# Side-chain swaps in an antibody Fv against an Asp23/Gls24 family protein

The target was a bacterial Asp23/Gls24 family envelope stress response protein.

Target sequence: MSDLHVDGMGVSAGVVETIVAIATQEVDGVASVGSAKVSGLRGMISNKVSGNTGIDVHIGENDHLTIAVHIVALYGAVLPELAESVRAAISDAVTTQVGAHIDSIDVYVEGLKRDR

Starting Fv, numbered sequentially along each chain: VH: EVQLQESGPSLVKPSQTLSLTCSVTGDSIALHVWSWIRKFPGNKLEYMGYINLLGNTVYHPSLKSRISITRDTSKNQYYLQLNSVTTEDTATYYCARTNRGYWGQGTSVTVSS VL: DIVLTQSPATLSVTPGDSVSLSCRASQSVGLFLHWYQQKSHESPRLLIKYAFNRVSGIPSRFSGSGSGTDFTLSINSVETEDFGMYFCQQTGSSPHTFGGGTKLEIK

This is the structural model for those sequences.
């Protein structure tokens, strides 16, 4: 099945996941994306998972996106502000790369890491 | 370490085409959004446009009829072409990946007879 | 186009003073407002992205605040290396635009 349709172009969920991963990793205060996803499963989390990426993209019938991202934050980050920055970065990246509408972006902080 | 460097002519005659190259080292241009920005005399900055990872471009509306941004991923370079220049296009031109604050050193271009 | 109005145009201070630089957008840009410093003969240096996210390596005396239309860059205890131009940039709407700048100069 084709995934996202914007301006006559088909964009796969995998491409959207790549855009989201890059944007998230570029936010200062994010140590990593995706490494904790498998260990955190409770109940029926979607198994259309792209492995251990920690990024879940759902493309609705209206071509609106629902995005969940799992991160490890750097020690000392102010987590509510970090989450807002990650959401803004993802929104900015998706708009500039594909121009898609986003219904929601949920950020899950799975752990903390000292600065390298 | 990511580095960007602009290259091209420093003097262009009115009505000609300005062509600039941005050479990128330390990262692949295929994975990011790459921009051209210019600074006019008087310290005014203008965001000219960008090319995204799909190869699609977005341009400032005032430049749309005469600007082109392209890339060559095999050379890890991207390009600015600005047609039909006038003295109003005299500026310092920067290539950049602005979301990480990576900018070239800038190249000064004068449009003069 | 979203117009960003920076005030004051010039700010003359003595090292050690604390200052606030204003950026007002003609319509809401949400959190999509970024701050740059540019010294003579240098490329712009990104200080703050998304209104308040300080870039790694930027001293903690720099901070950003605001959302929507009114944004502030604060410098607590200005140091001599801080003098130069400061620009805001919005990416909430196309085309992306810059403010006219604030020159921070020694009194």
């Amino acid at each position: 099945m084709s995934d996202l349709h914007v301006d006559g172009m088909g964009v796969s969920a995998g491409v959207v996941e790549t855009i989201v991963a890059i944007a998230t990793q570029e936010v200062d205060g994010v140590a990593s994306v995706g490494s904790a996803k498998v260990s955190g499963l409770r109940g029926m989390i979607s198994n259309k998972v792209s492995g251990n990426t920690g990024i879940d993209v759902h493309i609705g019938e209206n071509d609106h996106l629902t995005i969940a991202v799992h991160i490890v934050a750097l020690y000392g980050a102010v987590l509510p502000e970090l989450a807002e920055s990650v959401r803004a970065a993802i929104s900015d990246a998706v708009t500039t790369q594909v121009g898609a509408h986003i219904d929601s972006i949920d950020v899950y902080v799975e752990g903390l890491k000292r600065d390298r | 370490e990511v580095q960007l460097q602009e290259s091209g002519p420093s003097l262009v005659k009115p009505s000609q085409t300005l062509s600039l190259t941005c050479s990128v080292t330390g990262d692949s241009i295929a994975l990011h959004v790459w921009s051209w920005i210019r600074k006019f005399p008087g310290n005014k900055l203008e965001y000219m446009g960008y090319i995204n990872l799909l190869g699609n471009t977005v341009y400032h509306p005032s430049l749309k009829s005469r600007i082109s941004i392209t890339r060559d991923t095999s050379k890890n370079q991207y390009y600015l072409q600005l047609n039909s220049v006038t003295t109003e296009d005299t500026a310092t031109y920067y290539c950049a990946r602005t979301n990480r604050g990576y900018w070239g050193q800038g190249t000064s271009v004068t449009v003069s007879s | 186009d979203i117009v960003l109005t920076q005030s004051p145009a010039t700010l003359s201070v003595t090292p050690g003073d604390s200052v606030s630089l204003s950026c007002r957008a003609s319509q809401s840009v949400g959190l999509f407002l970024h701050w740059y410093q540019q010294k003579s003969h240098e490329s712009p240096r990104l200080l703050i992205k998304y209104a308040f996210n300080r870039v790694s390596g930027i001293p903690s005396r720099f901070s950003g605040s605001g959302s929507g239309t009114d944004f502030t860059l604060s410098i607590n205890s200005v140091e001599t290396e801080d003098f130069g131009m400061y620009f805001c940039q919005q990416t909430g709407s196309s085309p992306h635009t810059f403010g006219g700048g604030t020159k921070l100069e020694i009194k």

All structures and effects on binding were computed from models of the complex, not measured.

## Step 1: VH R97Y + VL Y50A

This pair was predicted to weaken binding greatly. VH R97 had formed a salt bridge with target E26, while VL Y50 had rested on target A88, A89 and D92 and hydrogen-bonded to D92. Without that charge and ring, the Fv could not be placed reliably, and either loss might have been responsible.

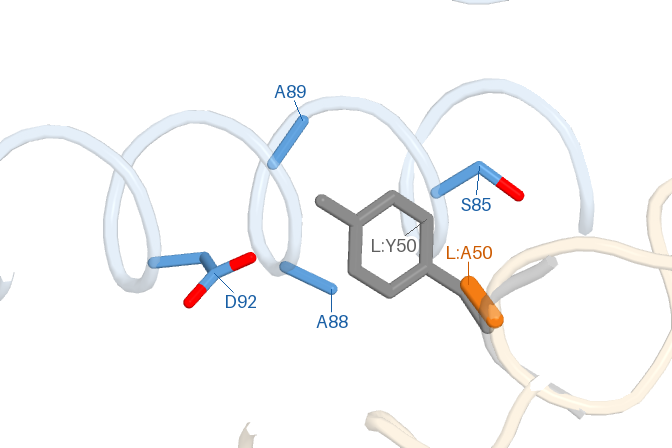
VL Y50A overlaid on the earlier pose near target S85, A88, A89 and D92, with the old side chain gray, the new one orange and target residues blue. Throughout, dashed lines are the polar contacts of just the one model drawn; the description keeps to bonds found in a majority of the models.

## Step 2: VH Y50T + VL Y50L + VL S56T

These swaps were computed to be highly unfavorable. They removed the VH ring lying against target T96 and the VL tyrosine bonded to target D92; VL S56 had made no consistent contact. No dependable complex emerged, perhaps because neither threonine nor leucine could replace a broad aromatic face.

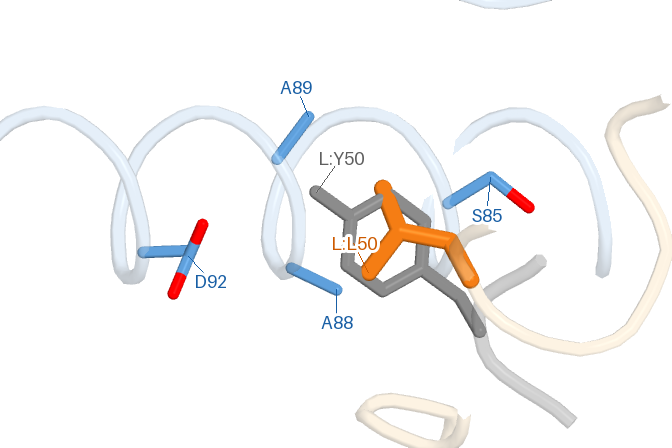
VL Y50L beside target S85, A88, A89 and D92.

## Step 3: VH L53F + VL N53Y

Predicted binding weakened sharply. VH L53 had fitted against target I19 and Q97, and VL N53 had touched target S85 while hydrogen-bonding to the backbone of target D28. The larger rings may have crowded these sites, but the model was too uncertain to tell.

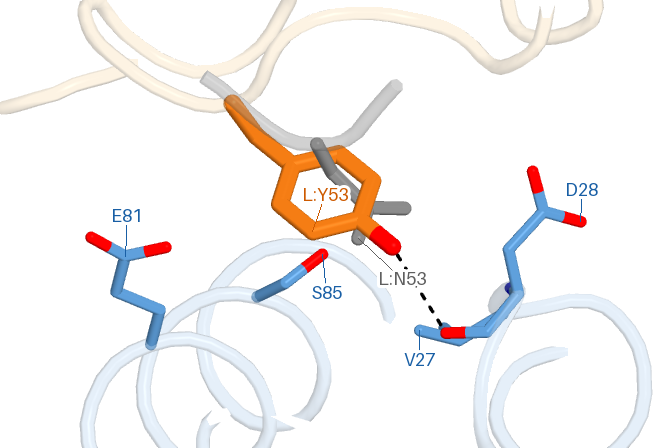
VL N53Y among target V27, D28, E81 and S85.

## Step 4: VH H32Y + VH Y50N

The computed effect was strongly unfavorable. VH H32 had only grazed target Q97, whereas VH Y50 had leaned on target T96. Losing that packing was a plausible cause, though the binding geometry was unresolved and added bulk at VH 32 could also have mattered.

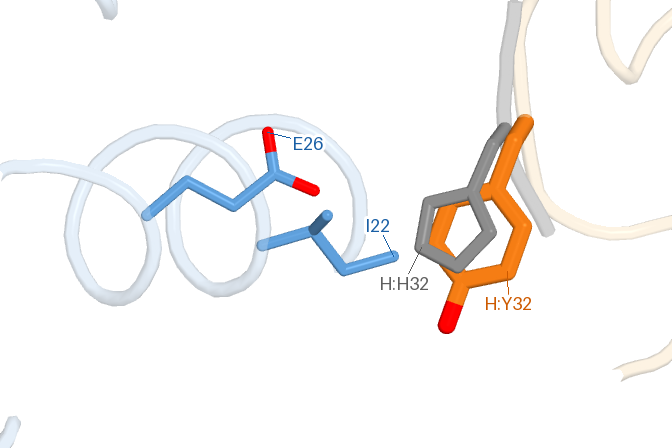
VH H32Y near target I22 and E26.

## Step 5: VH Y50T + VL T91K

Together, these swaps were predicted to weaken binding severely. The ring against target T96 was again removed. Lysine might seem suited to target D92, which VL T91 had brushed, but a salt bridge needs room and alignment as well as opposite charges. No reliable arrangement was found, and the starting design remained the baseline.

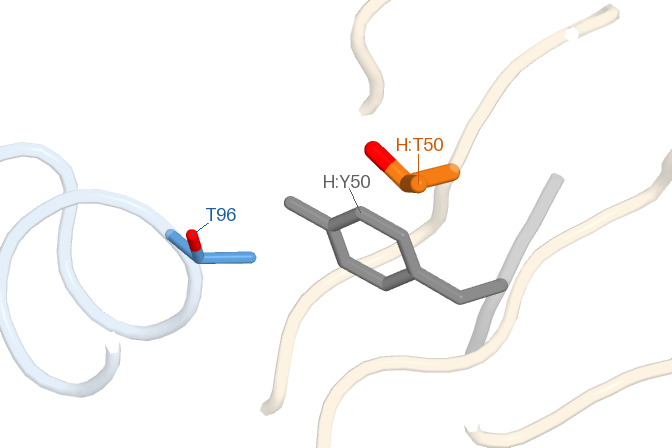
VH Y50T next to target T96.

## Step 6: VH L31M + VH N56R

This combination was computed to be favorable and became the baseline. Neither original residue had held a steady contact. VH R56 now formed a salt bridge with target D7, VH M31 lightly touched target T18 and Q97, and neighboring VH H32 settled against target I22. Arginine's reach and charge offered one explanation, although neither swap was tested alone.

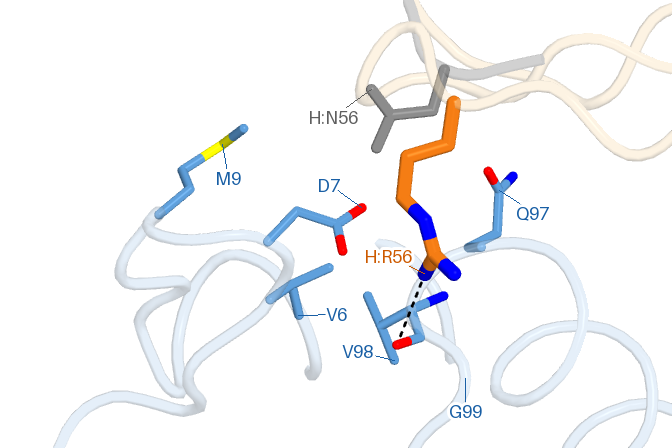
VH N56R with target V6, D7, M9, Q97 and V98.

## Step 7: VH L54F + VL F32H + VL F52S

The three swaps were predicted to strengthen binding, and all were carried forward. VH L54 had contacted target V6, V11 and V98; phenylalanine spread across target M9, V11, V15, Q97 and V98, a mostly hydrophobic patch suited to a larger ring.

VL H32 preserved the packing against target A88 and D92 and added a hydrogen bond to D92, as did unchanged VL T91. VL S52 gave up most of the contact with target E81. The gains may have outweighed that loss.

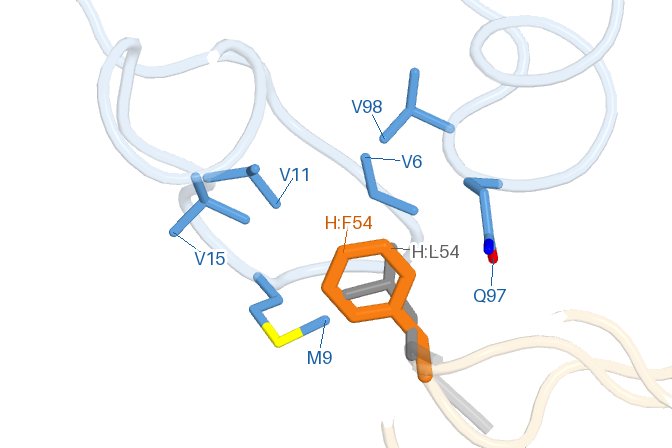
VH L54F amid target V6, M9, V11, V15, Q97 and V98.

## Step 8: VH R56K + VL Y50G

A large weakening of binding was predicted. Lysine retained the charge that had paired with target D7, but glycine removed the entire side chain facing target A88, A89 and D92. That made VL Y50G the likelier cause, though no trustworthy complex was available to check.

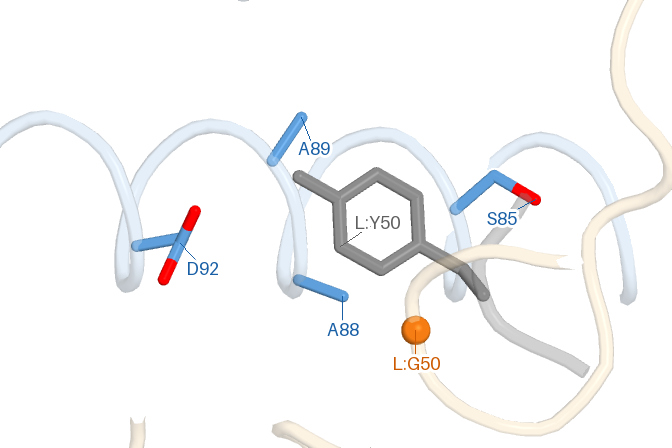
VL Y50G opposite target S85, A88, A89 and D92.

## Step 9: VL H32F + VL T91S

This step was computed to be very unfavorable. VL F32 lay against target A88, S91 and D92, but its ring could not hydrogen-bond, and VL S91 only skimmed D92. Both bonds to that carboxylate disappeared, suggesting that it needed polar partners. Elsewhere, VH H32 left target I22 and VH R56 gained contact with target M9.

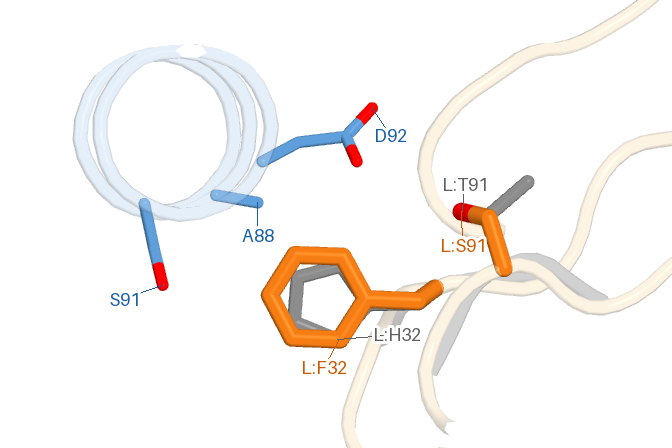
VL H32F + VL T91S around target A88, S91 and D92.

## Step 10: VH Y50F + VL N53Q

These conservative swaps were predicted to weaken binding greatly. VH F50 still met target T96, but the longer VL Q53 hydrogen-bonded to target S85 instead of the D28 backbone. Bonds from VL K49 to target E26 and VL S56 to target D28 also vanished, along with VH H32's packing against target I22. One extra methylene may have disturbed a whole network.

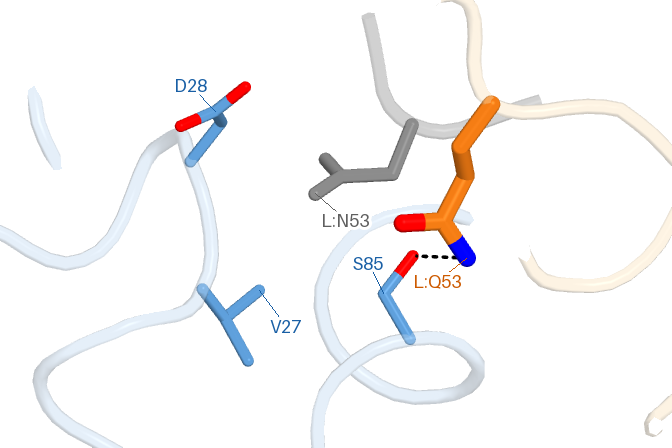
VL N53Q alongside target V27, D28 and S85.

## Step 11: VH Y50S + VH R56Y

The calculation rated this pair highly unfavorable. Serine lacked the ring that had covered target T96, and tyrosine lacked the charge that had attracted target D7. Either could explain why the Fv found no well-defined position.

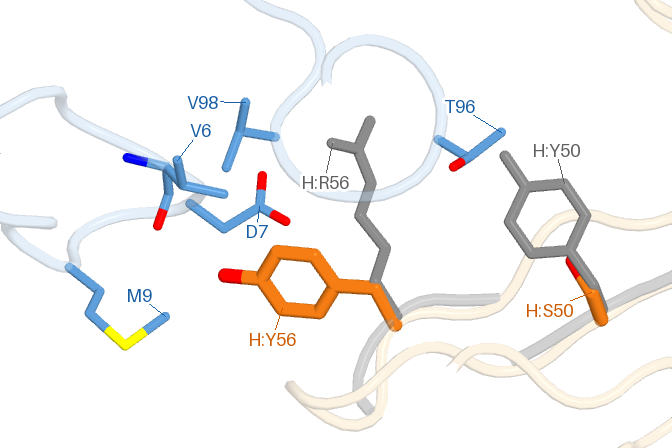
VH R56Y + VH Y50S overlaid on the earlier pose near target V6, D7, M9, T96 and V98.

## Step 12: VH V33E + VH Y50W + VL H32S

Binding was predicted to be far weaker. VH E33 loosened valine's contact with target Q97, while VH W50 extended over both target T96 and Q97. Nearby, hydrogen bonds from VH N52 to target T96 and VH L53 to target Q97 were lost, perhaps displaced by the new charge or bulk. VL S32 kept its bond to target D92 but lost histidine's packing.

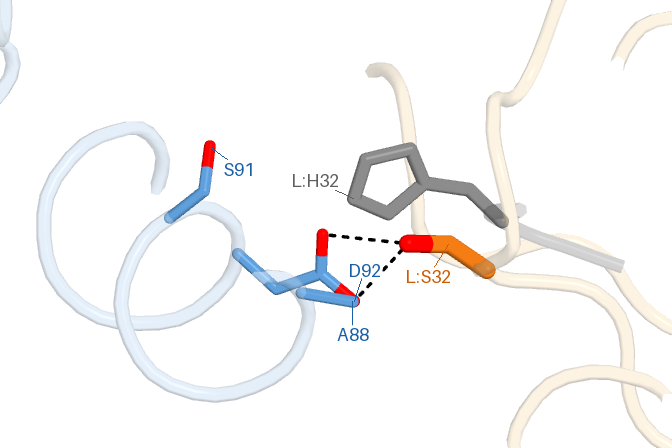
VL H32S near target A88, S91 and D92.

## Step 13: VH M31F + VL Y50H

The pair was computed to be unfavorable. VL H50 reproduced tyrosine's packing and its bond to target D92, possibly explaining a milder penalty than in steps with alanine, leucine or glycine there. However, VL H32 stopped packing against D92, VL T91 lost its bond to it, and VH F31 lacked methionine's light contacts.

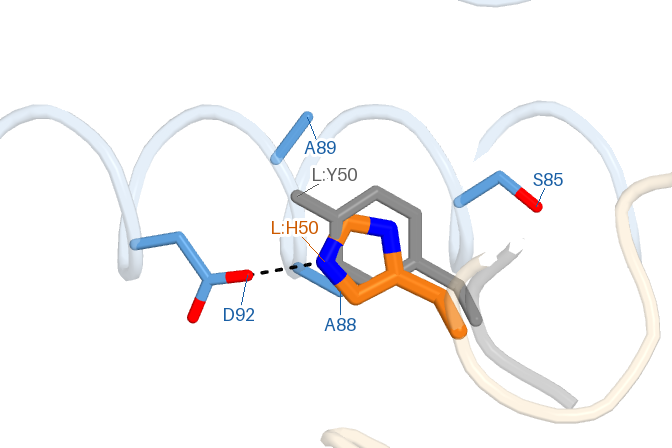
VL Y50H facing target S85, A88, A89 and D92.

## Step 14: VH N99S + VL H96F

Predicted binding strengthened, and both swaps entered the baseline. VH S99 maintained the hydrogen bond to target E26 with a shorter side chain. VL F96 just reached target T96, where histidine had made no regular contact. These small differences did not clearly explain the gain.

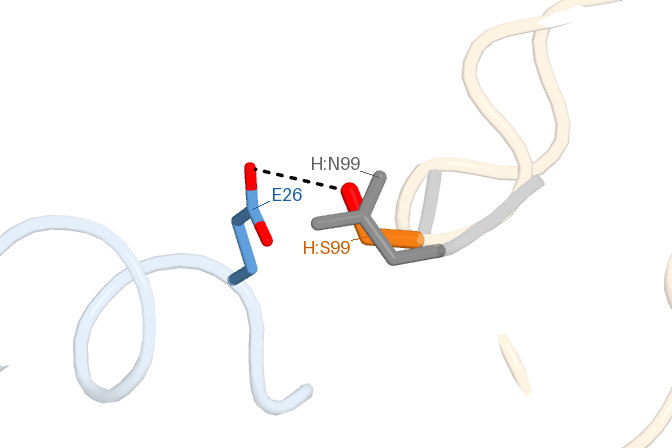
VH N99S beside target E26.

## Step 15: VH V58S + VL R54L + VL T91S

This set was computed to be roughly neutral, so the baseline stood. VH 58 still made no steady contact, and VL 54 still only brushed target D28. VL S91 kept the bond to target D92, and VH R56 gained one to the backbone of target V6. Serine's apparent tolerance here suggested that step 9's penalty involved losing VL H32.

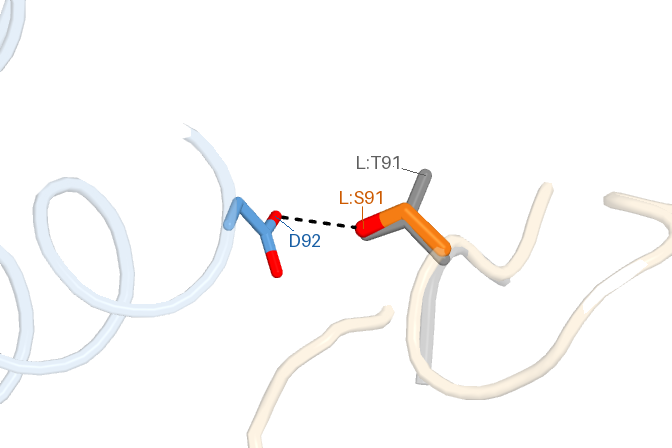
VL T91S next to target D92.

## The final design and what the target wants

The best design came from step 14 and was predicted to bind far more strongly than the start. It carried VH L31M + L54F + N56R + N99S and VL F32H + F52S + H96F.

Final Fv: VH: EVQLQESGPSLVKPSQTLSLTCSVTGDSIAMHVWSWIRKFPGNKLEYMGYINLFGRTVYHPSLKSRISITRDTSKNQYYLQLNSVTTEDTATYYCARTSRGYWGQGTSVTVSS VL: DIVLTQSPATLSVTPGDSVSLSCRASQSVGLHLHWYQQKSHESPRLLIKYASNRVSGIPSRFSGSGSGTDFTLSINSVETEDFGMYFCQQTGSSPFTFGGGTKLEIK

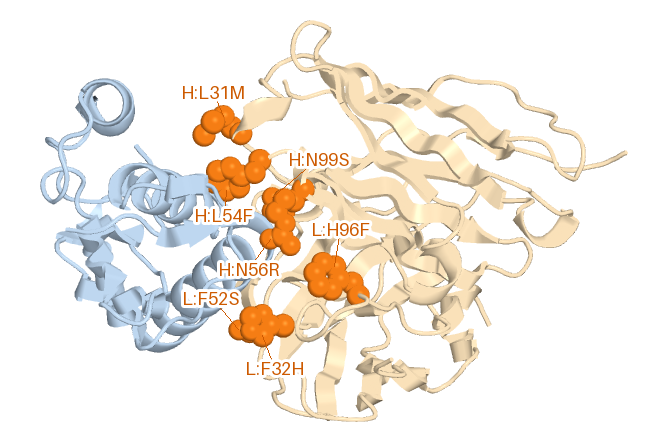
The final complex, with the target pale blue, the binder pale orange and side chains that differ from the start as orange spheres.

Because swaps always came in groups, preferences at single positions remained inferences. Around target D92, the predictions favored rings able to both pack and hydrogen-bond, VL Y50 and H32, supported by a small hydroxyl side chain at VL 91. At target E26, they favored the positive VH R97 and R100 with a short polar residue at VH 99. The compact amide of VL N53 suited the target D28 backbone.

The target's hydrophobic surface was best matched by VH F54 against M9, V11 and V98 and by VH L53 against I19. VH V33, Y50 and N52 held target T96 and Q97. VH R56 was retained, although its salt bridge to target D7 was not among the final model's main contacts.

The predictions argued against replacing either Y50, enlarging position 53 in either chain, or removing hydrogen-bond partners from target D92.